# Nanobody variants against methionine–tRNA ligase

A methionine on a β-strand, with several acidic side chains around it, marks this site on methionine–tRNA ligase from Bacteria candidate phyla. The target sequence may cover just one domain of the enzyme, and the binder is a 114-residue nanobody. All structures here are models, and every statement about binding rests on a computed assessment of the interface, not on a measurement.

Target sequence: MKPLITYDDFAKLDIRVGTVINCEEKEGSEKLLRLTVDFGEHGMRNILSGIKKWYKPSDLIGKQFVFVFNLAPRKMMGEESEGMILAAEGKKPQPLKPKSKVPPGAPIL

Starting nanobody: QVQLVESGGGLVQAEGSLRLSCLVSGDTSSLLVIGWYRQAPGKQREFVARIYKDGSIAYADSVRGRFTISKDNSKKTLYLQMGSLQPEDTAVYYCRLFAKGSYWGQGTQVTVSS

Structure prediction before any mutation:
């Protein structure tokens, strides 16, 4: 179990809802999908996620998920990823979704 | 296989104006969105404005009403008309295109003095 944190520690995270407007399989990868994600007034992001084994692009396009927005960009197979999709861990990862549609870029509190 | 080249940056006094250009070359057949981002010293790159494939436009709140994004398809050029410039607009401005993945230009420096 992870140690306790303060509210100020939690408040450092910028977590937002994004709308996946495009999704493609990463060339030469068994694991990565490329998500083109709309965060409204905060712009678009290119985000890579290792969920290809369980999800096809058509499962994700047009849908909203929860992302960490202020994660430092990371290179994954030579391509920069500008955030991270949040998912419940398990046999099949379950990307988190808002209960109903919200404006792209909506913050998570 | 897409190249983006920004130009038009420079030094300008507060309340001044600049027009940035971004020349697009290469295969844009799968274009989804093209737009402008900027990065001020010590800050992360942030969204400024974009044009979607269908022609719709969006702006960041910080520039709405002061900046105008446009494009000229015959010249393959994206523009950013910046008005009422303030020192906080000082940044490197980048053109960005989303297609299969995304492409960045090299950036053009805009410096707004008081």
């Amino acid at each position: 179990m992870k140690p306790l944190i303060t509210y100020d520690d939690f408040a450092k995270l910028d977590i937002r809802v994004g709308t996946v407007i495009n999704c493609e399989e990463k060339e030469g990868s068994e694991k990565l999908l490329r998500l083109t994600v709309d965060f409204g007034e905060h712009g678009m992001r290119n985000i890579l996620s290792g969920i290809k084994k369980w999800y096809k692009p058509s499962d994700l396009i047009g849908k909203q998920f929860v992302f960490v927005f202020n994660l430092a960009p990371r290179k994954m197979m030579g391509e920069e990823s500008e955030g991270m999709i949040l998912a419940a861990e398990g046999k099949k990862p379950q990307p988190l979704k808002p209960k109903s549609k919200v404006p792209p870029g909506a913050p998570i509190l | 296989q897409v190249q983006l080249v920004e130009s038009g940056g420079g030094l300008v006094q507060a309340e001044g104006s600049l027009r940035l250009s971004c020349l697009v070359s290469g295969d844009t057949s799968s274009l989804l969105v093209i737009g402008w981002y900027r990065q001020a010293p010590g800050k992360q790159r942030e969204f400024v404005a974009r044009i979607y494939k269908d022609g719709s436009i969006a702006y960041a709140d910080s520039v709405r009403g002061r900046f105008t994004i446009s494009k000229d398809n015959s010249k393959k050029t994206l523009y950013l008309q910046m008005g009422s410039l303030q020192p906080e607009d000082t940044a490197v401005y980048y053109c960005r295109l989303f297609a299969k993945g995304s492409y960045w230009g090299q950036g053009t420096q805009v410096t707004v003095s008081s």

Residues are numbered sequentially along each chain, not by an antibody scheme. In the starting model, the target's Met44 is met by binder residues from all three CDRs and the framework. The target's Asp38 and Glu82 pair with the binder's Arg50 and Arg96, respectively. Each variant is made from the best design so far and compared with it.

## Y59T

Predicted affinity is essentially unchanged with Y59T, and the starting design stays in place. The binder's Tyr59, in CDR2, only grazes the target's Glu41, and the smaller threonine makes no lasting contact. The ring seems to contribute little.

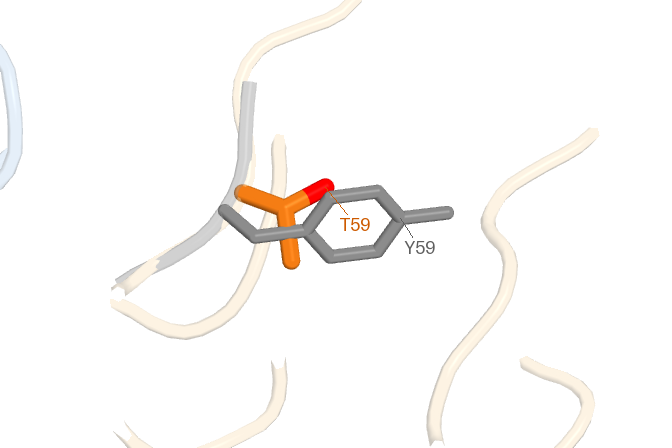
Y59T, with the old side chain in gray and the new one in orange; target residues, blue in these close-ups, are too distant to be drawn here. These views use one predicted model apiece and draw its polar contacts as dashes; some don't hold up in repeat predictions, and the text doesn't count them.

## L32S

The L32S variant ranks lower than the starting design and is dropped. Leu32 in CDR1 rests against the target's Asn22 and Thr36, whereas serine holds neither. The binder's Phe98 picks up a contact with target Asn46, but this apparently does not make up for a side chain too short to reach the target.

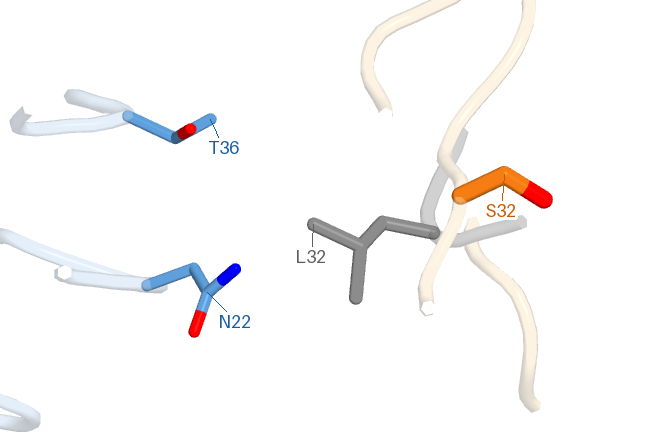
L32S beside the target's Asn22 and Thr36.

## R96K + G101F

Predicted affinity falls sharply with R96K + G101F, both in CDR3. The binder's Arg96 forms a salt bridge with target Glu82 and a hydrogen bond to the backbone of target Met44, while Gly101 just brushes the target's Arg34, Asn46 and Glu79. The variant has no reliable modelled pose, and this pair alone cannot show which change is responsible. Neither is kept.

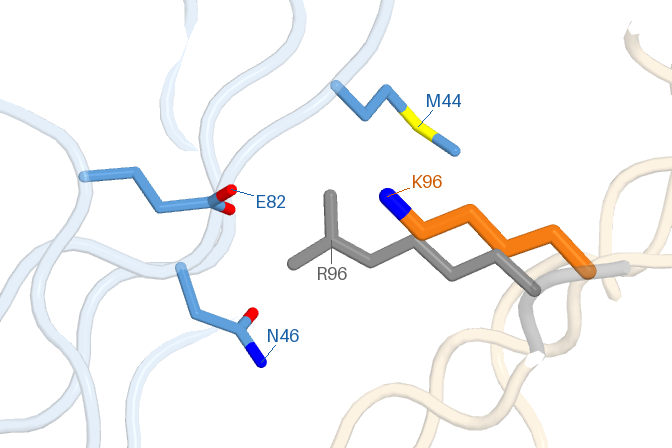
R96K with the target's Met44, Asn46 and Glu82.

## R96K + G101N

R96K + G101N also scores far below the starting design and is discarded. A small, polar asparagine now takes the place of the binder's Gly101, yet the pose is again uncertain. Since very different residues at 101 give the same result, suspicion falls on the shared lysine, although losing the glycine could also matter.

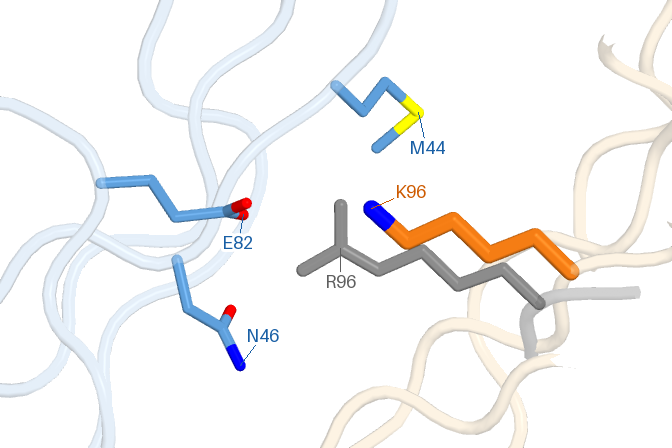
R96K, from the variant that also carries G101N, near target residues Met44, Asn46 and Glu82.

## S102T

With S102T, the design ranks about level with the start, so serine is retained. Ser102 in CDR3 lies at the edge of contact with the target's Asn46. Threonine keeps the hydroxyl, adds a methyl group and sits more fully against that asparagine, with no evident benefit.

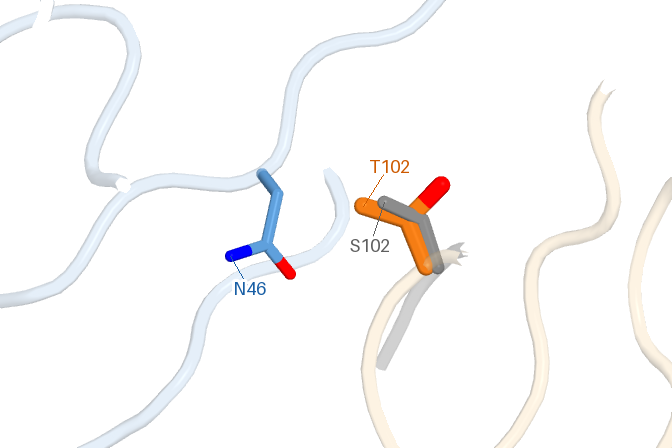
S102T next to the target's Asn46.

## F98Y

F98Y causes a large decrease in predicted affinity and is rejected. Phe98 in CDR3 lies against the target's Thr36, Met44 and Arg45, and with tyrosine the model finds no dependable placement for the nanobody. The only addition is a hydroxyl, which suggests that the ring occupies a snug space with no room or hydrogen-bond partner for it.

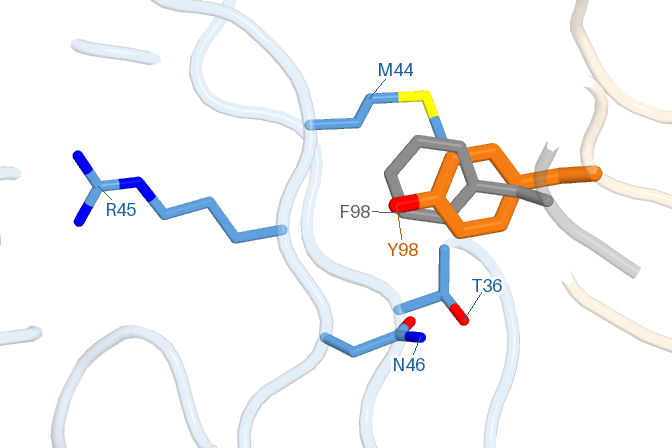
F98Y among the target's Thr36, Met44, Arg45 and Asn46.

## L32N + Y52W

Together, L32N + Y52W score below the starting design and are not carried forward. The pair replaces the leucine that covers target Asn22 and Thr36, along with the CDR2 tyrosine that hydrogen-bonds to target Asp38. The resulting pose is too uncertain to interpret. Lost packing or the bulk of tryptophan could be involved, but the effects cannot be separated here.

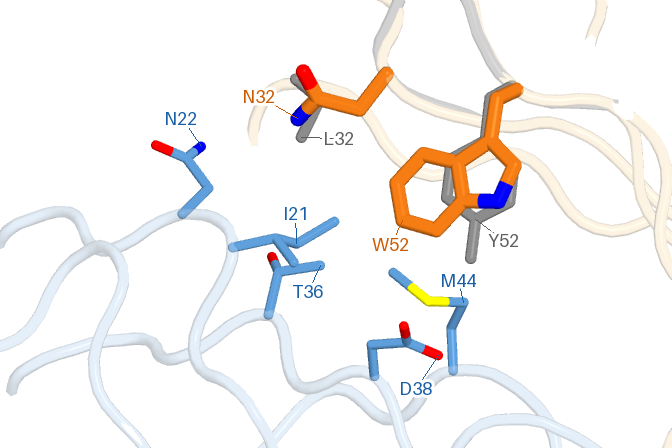
Y52W and L32N with target residues Ile21, Asn22, Thr36, Asp38 and Met44.

## Y52R + R96F

Predicted affinity drops steeply for Y52R + R96F, and the starting design stands. In principle, an arginine in place of the binder's Tyr52 could pair with target Asp38. Phenylalanine at binder position 96, however, can supply neither the salt bridge to target Glu82 nor the hydrogen bond to the target's Met44 backbone. No convincing pose emerges, so the arginine's own effect is unknown.

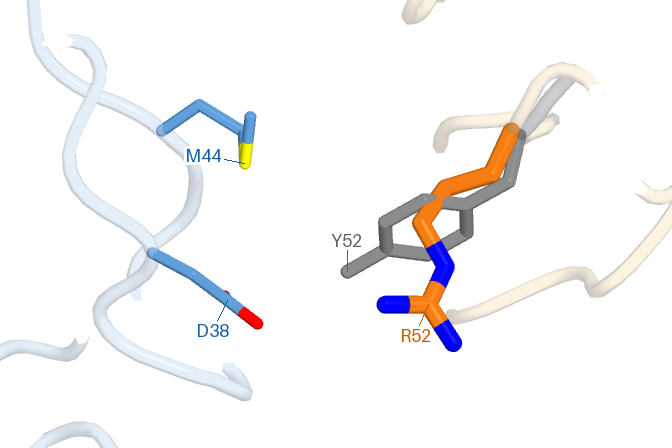
Y52R laid onto the earlier design's pose, with the target's Asp38 and Met44.

## R96K

On its own, R96K ranks far lower than the starting design and is set aside. This change is enough to leave the pose unresolved, so the earlier lysine-containing pairs say little about binder position 101. Lysine keeps the positive charge but lacks arginine's longer reach and flat, multi-donor guanidinium group. That geometry probably matters for engaging the target's Glu82 and the nearby Met44 backbone.

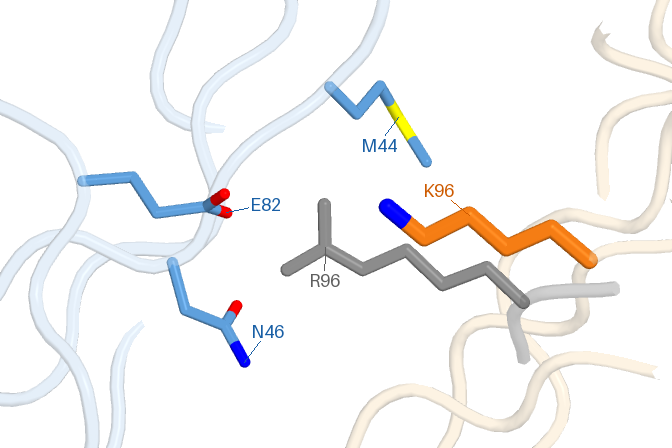
R96K alone, shown with the target's Met44, Asn46 and Glu82.

## S102E

A large fall in predicted affinity follows S102E, which is not kept. The light contact between the binder's Ser102 and target Asn46 gives way to a model with no trustworthy pose. Because threonine is tolerated here, the likely trouble is glutamate's length or its negative charge, which would lie in the neighbourhood of the target's Glu82.

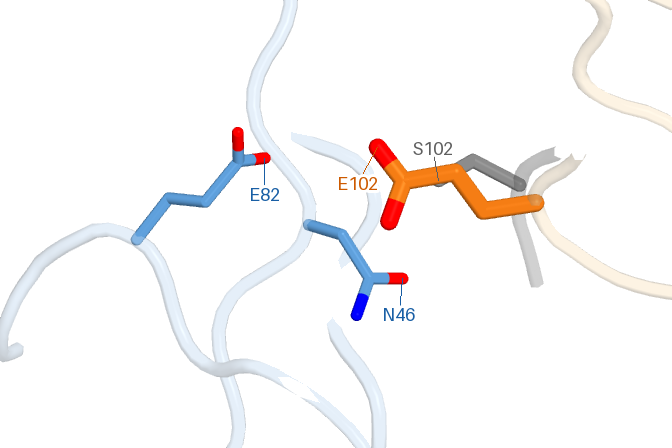
S102E placed on the earlier design's pose, near the target's Asn46 and Glu82.

## G101R

Predicted affinity rises with G101R, and this variant becomes the best design so far. Where glycine hardly reaches the target, arginine lies against the target's Arg34, despite their like charges and the nearby target Lys26. Its CDR3 neighbours engage too: Phe98 contacts target Asn46, and Ser102 hydrogen-bonds to that residue through both backbone and side chain. The gain plausibly comes from added packing and a better-seated loop.

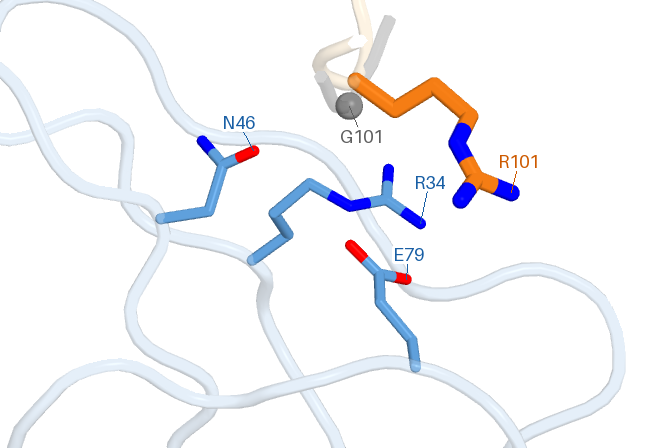
G101R with the target's Arg34, Asn46 and Glu79.

## V33I

V33I scores below the G101R design, so valine stays. Val33 in CDR1 touches the target's Met44, and isoleucine keeps that contact while also reaching target Ile21. Meanwhile, the binder's Ser102 loses its backbone hydrogen bond to target Asn46. The extra bulk may shift the nanobody enough to disturb CDR3.

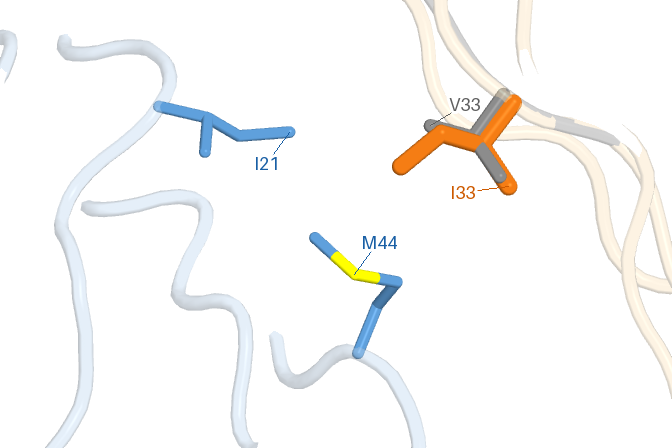
V33I against the target's Ile21 and Met44.

## Y59F + F98V

The Y59F + F98V variant ranks far lower than the best design so far and is dropped. Valine cannot cover the surface that the binder's Phe98 spans across target Met44, Arg45 and Asn46, and the pose becomes unreliable. Tyr59 barely meets target Glu41 and has already tolerated threonine, so F98V is the likelier cause, though it is not tested alone.

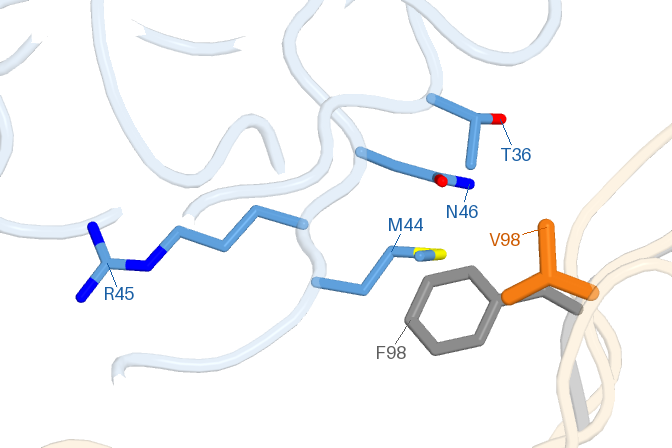
F98V with target residues Thr36, Met44, Arg45 and Asn46.

## Y52F

Y52F increases predicted affinity and joins G101R in the best design so far. Removing the hydroxyl ends the hydrogen bond to target Asp38, and the ring instead packs against the target's Asp38 and Met44. The binder's Arg50 also loses its salt bridge to Asp38, its hydrogen bond to the target's Gly40 backbone and its contact with Met44. Nonpolar packing around the methionine may outweigh these losses, but the contacts do not fully explain the gain.

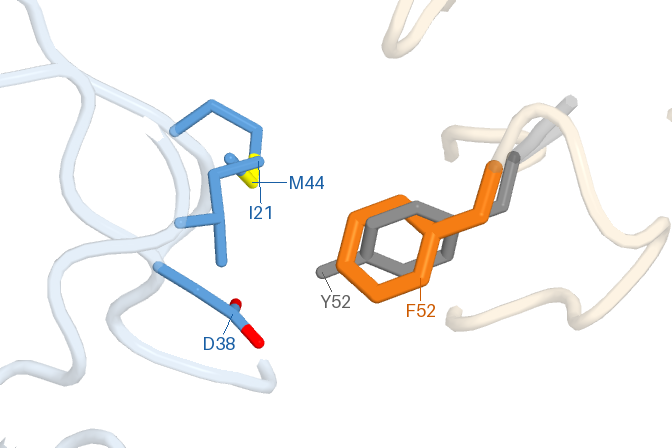
Y52F beside the target's Ile21, Asp38 and Met44.

## L32N

Predicted affinity holds roughly steady with L32N, and leucine is kept. In this background the binder's Leu32 packs only against target Asn22, which the similarly sized asparagine also does. Elsewhere, the binder's Arg50 regains target Asp38 and Met44, while Phe98 and Ser102 let go of target Asn46. Set beside the serine result, this suggests that reach matters more than hydrophobicity at position 32.

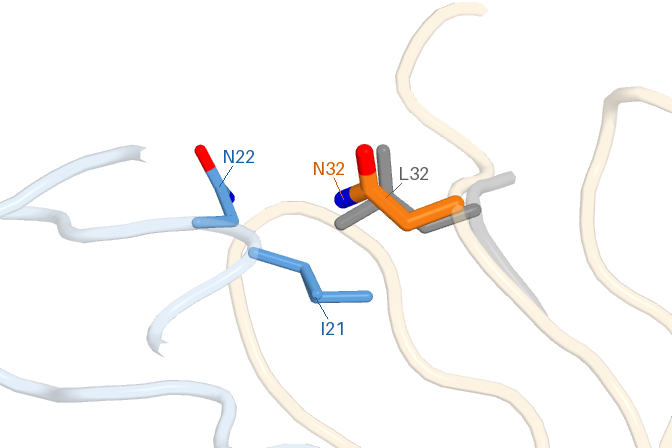
L32N near the target's Ile21 and Asn22.

## F98Y + K100L

With F98Y + K100L, the design scores far below the best so far, and both changes are discarded. The binder's Phe98 lies across target Thr36, Met44, Arg45 and Asn46, while Lys100 in CDR3 rests on target Glu24 and makes a backbone hydrogen bond to target Arg34. The variant has no credible pose. F98Y alone has a similar effect in the starting design, so little can be concluded about the leucine.

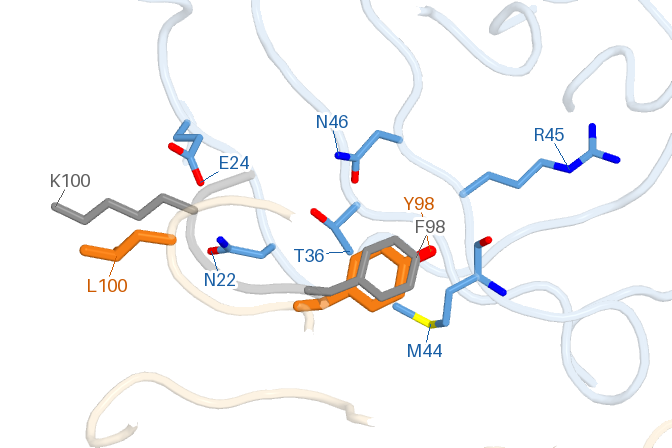
F98Y and K100L with the target's Asn22, Glu24, Thr36, Met44, Arg45 and Asn46.

## V33A + S56D

Predicted affinity rises for V33A + S56D, and both changes enter the best design so far. Alanine still touches the target's Met44, while neither serine nor aspartate at CDR2 position 56 makes a stable target contact. The binder's Leu32 recovers target Thr36, and Arg50 returns to target Asp38 and Met44. A smaller residue at 33 may let these neighbours settle closer, which would fit the isoleucine result, but an indirect contribution from Asp56 cannot be excluded.

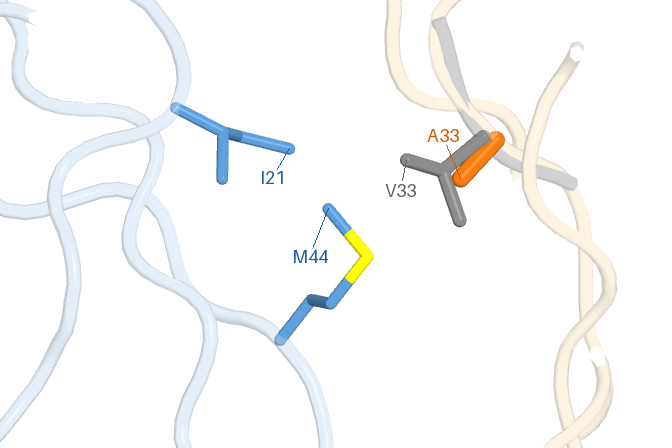
V33A with the target's Ile21 and Met44.

## A33V + F52E

A33V + F52E ranks lower than the best design so far and is not adopted. The restored valine contacts target Met44, as alanine does. Glutamate gives up the phenylalanine's packing on target Asp38, scarcely reaches Met44 and brings a negative charge toward an acidic patch. The binder's Arg50 regains its hydrogen bond to the target's Gly40 backbone, but Leu32 loses target Thr36. Either change, or both, could account for the decrease.

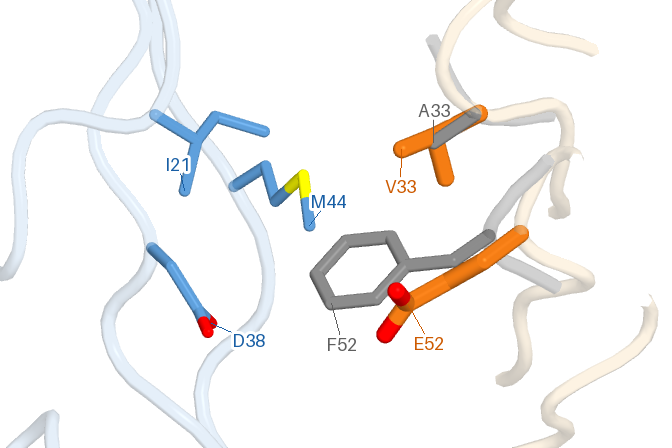
F52E and A33V near the target's Ile21, Asp38 and Met44.

## R96H

Predicted affinity decreases greatly with R96H, so arginine remains. At this stage the binder's Arg96 keeps its salt bridge to target Glu82, and with histidine no well-defined pose is found. Histidine is shorter and mostly uncharged at neutral pH, so it is probably unable to sustain that pairing.

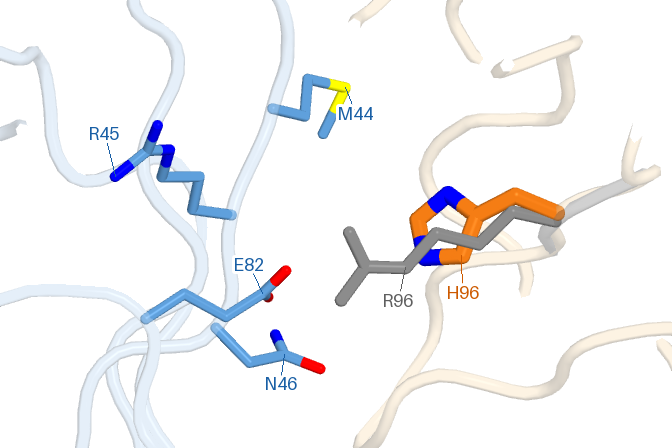
R96H overlaid on the earlier design's pose, with the target's Met44, Arg45, Asn46 and Glu82.

## The final design

The best design overall carries V33A + Y52F + S56D + G101R. It ranks far higher than the starting nanobody, and its interface is predicted with confidence.

Final nanobody: QVQLVESGGGLVQAEGSLRLSCLVSGDTSSLLAIGWYRQAPGKQREFVARIFKDGDIAYADSVRGRFTISKDNSKKTLYLQMGSLQPEDTAVYYCRLFAKRSYWGQGTQVTVSS

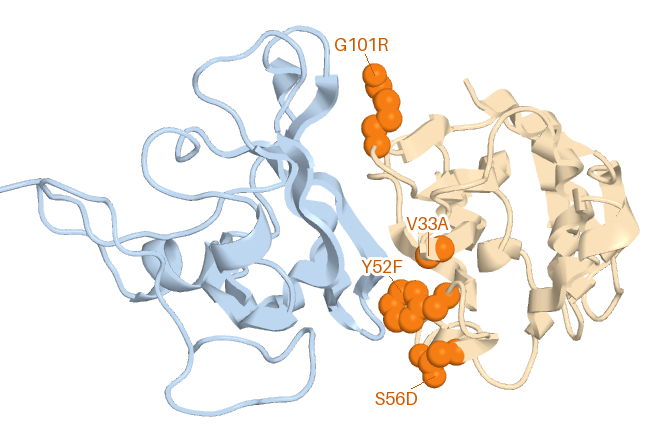
The final complex, with the target in pale blue, the binder in pale orange and the side chains that differ from the start as orange spheres.

## What this target wants from a binder

The predictions favor close, mostly nonpolar packing around the target's Met44, with arginines meeting the acidic residues nearby. The binder's Arg96 and Phe98 appear least replaceable. Arg96 pairs with target Glu82, and neither lysine nor histidine substitutes for it. Phe98 covers the target's Met44, Arg45 and Asn46, where even an added hydroxyl sharply lowers predicted affinity.

On the CDR1 and CDR2 side, the models prefer phenylalanine over tyrosine at binder position 52 and a residue long enough to reach target Asn22 at 32. They also lean toward a small side chain at 33, although alanine's gain comes only together with Asp56. In CDR3 they favor Arg101 against target Arg34 and a small hydroxyl-bearing residue at 102 beside target Asn46.

Other binder residues support the final model without being tested individually. Arg50 and Arg64 form salt bridges with the target's Asp38 and Glu41, respectively, and Lys100 meets target Glu24 and Arg34. In the framework, Tyr37 hydrogen-bonds to the target's Met44 backbone, and Phe47 covers target Glu41, His42 and Gly43.

The predictions argue against replacing the binder's Arg96 or Phe98, enlarging position 33, shortening 32 to serine, or placing glutamate at 102 and possibly at 52. A new contact is not enough to recommend a change, since it can come at the expense of the fit elsewhere.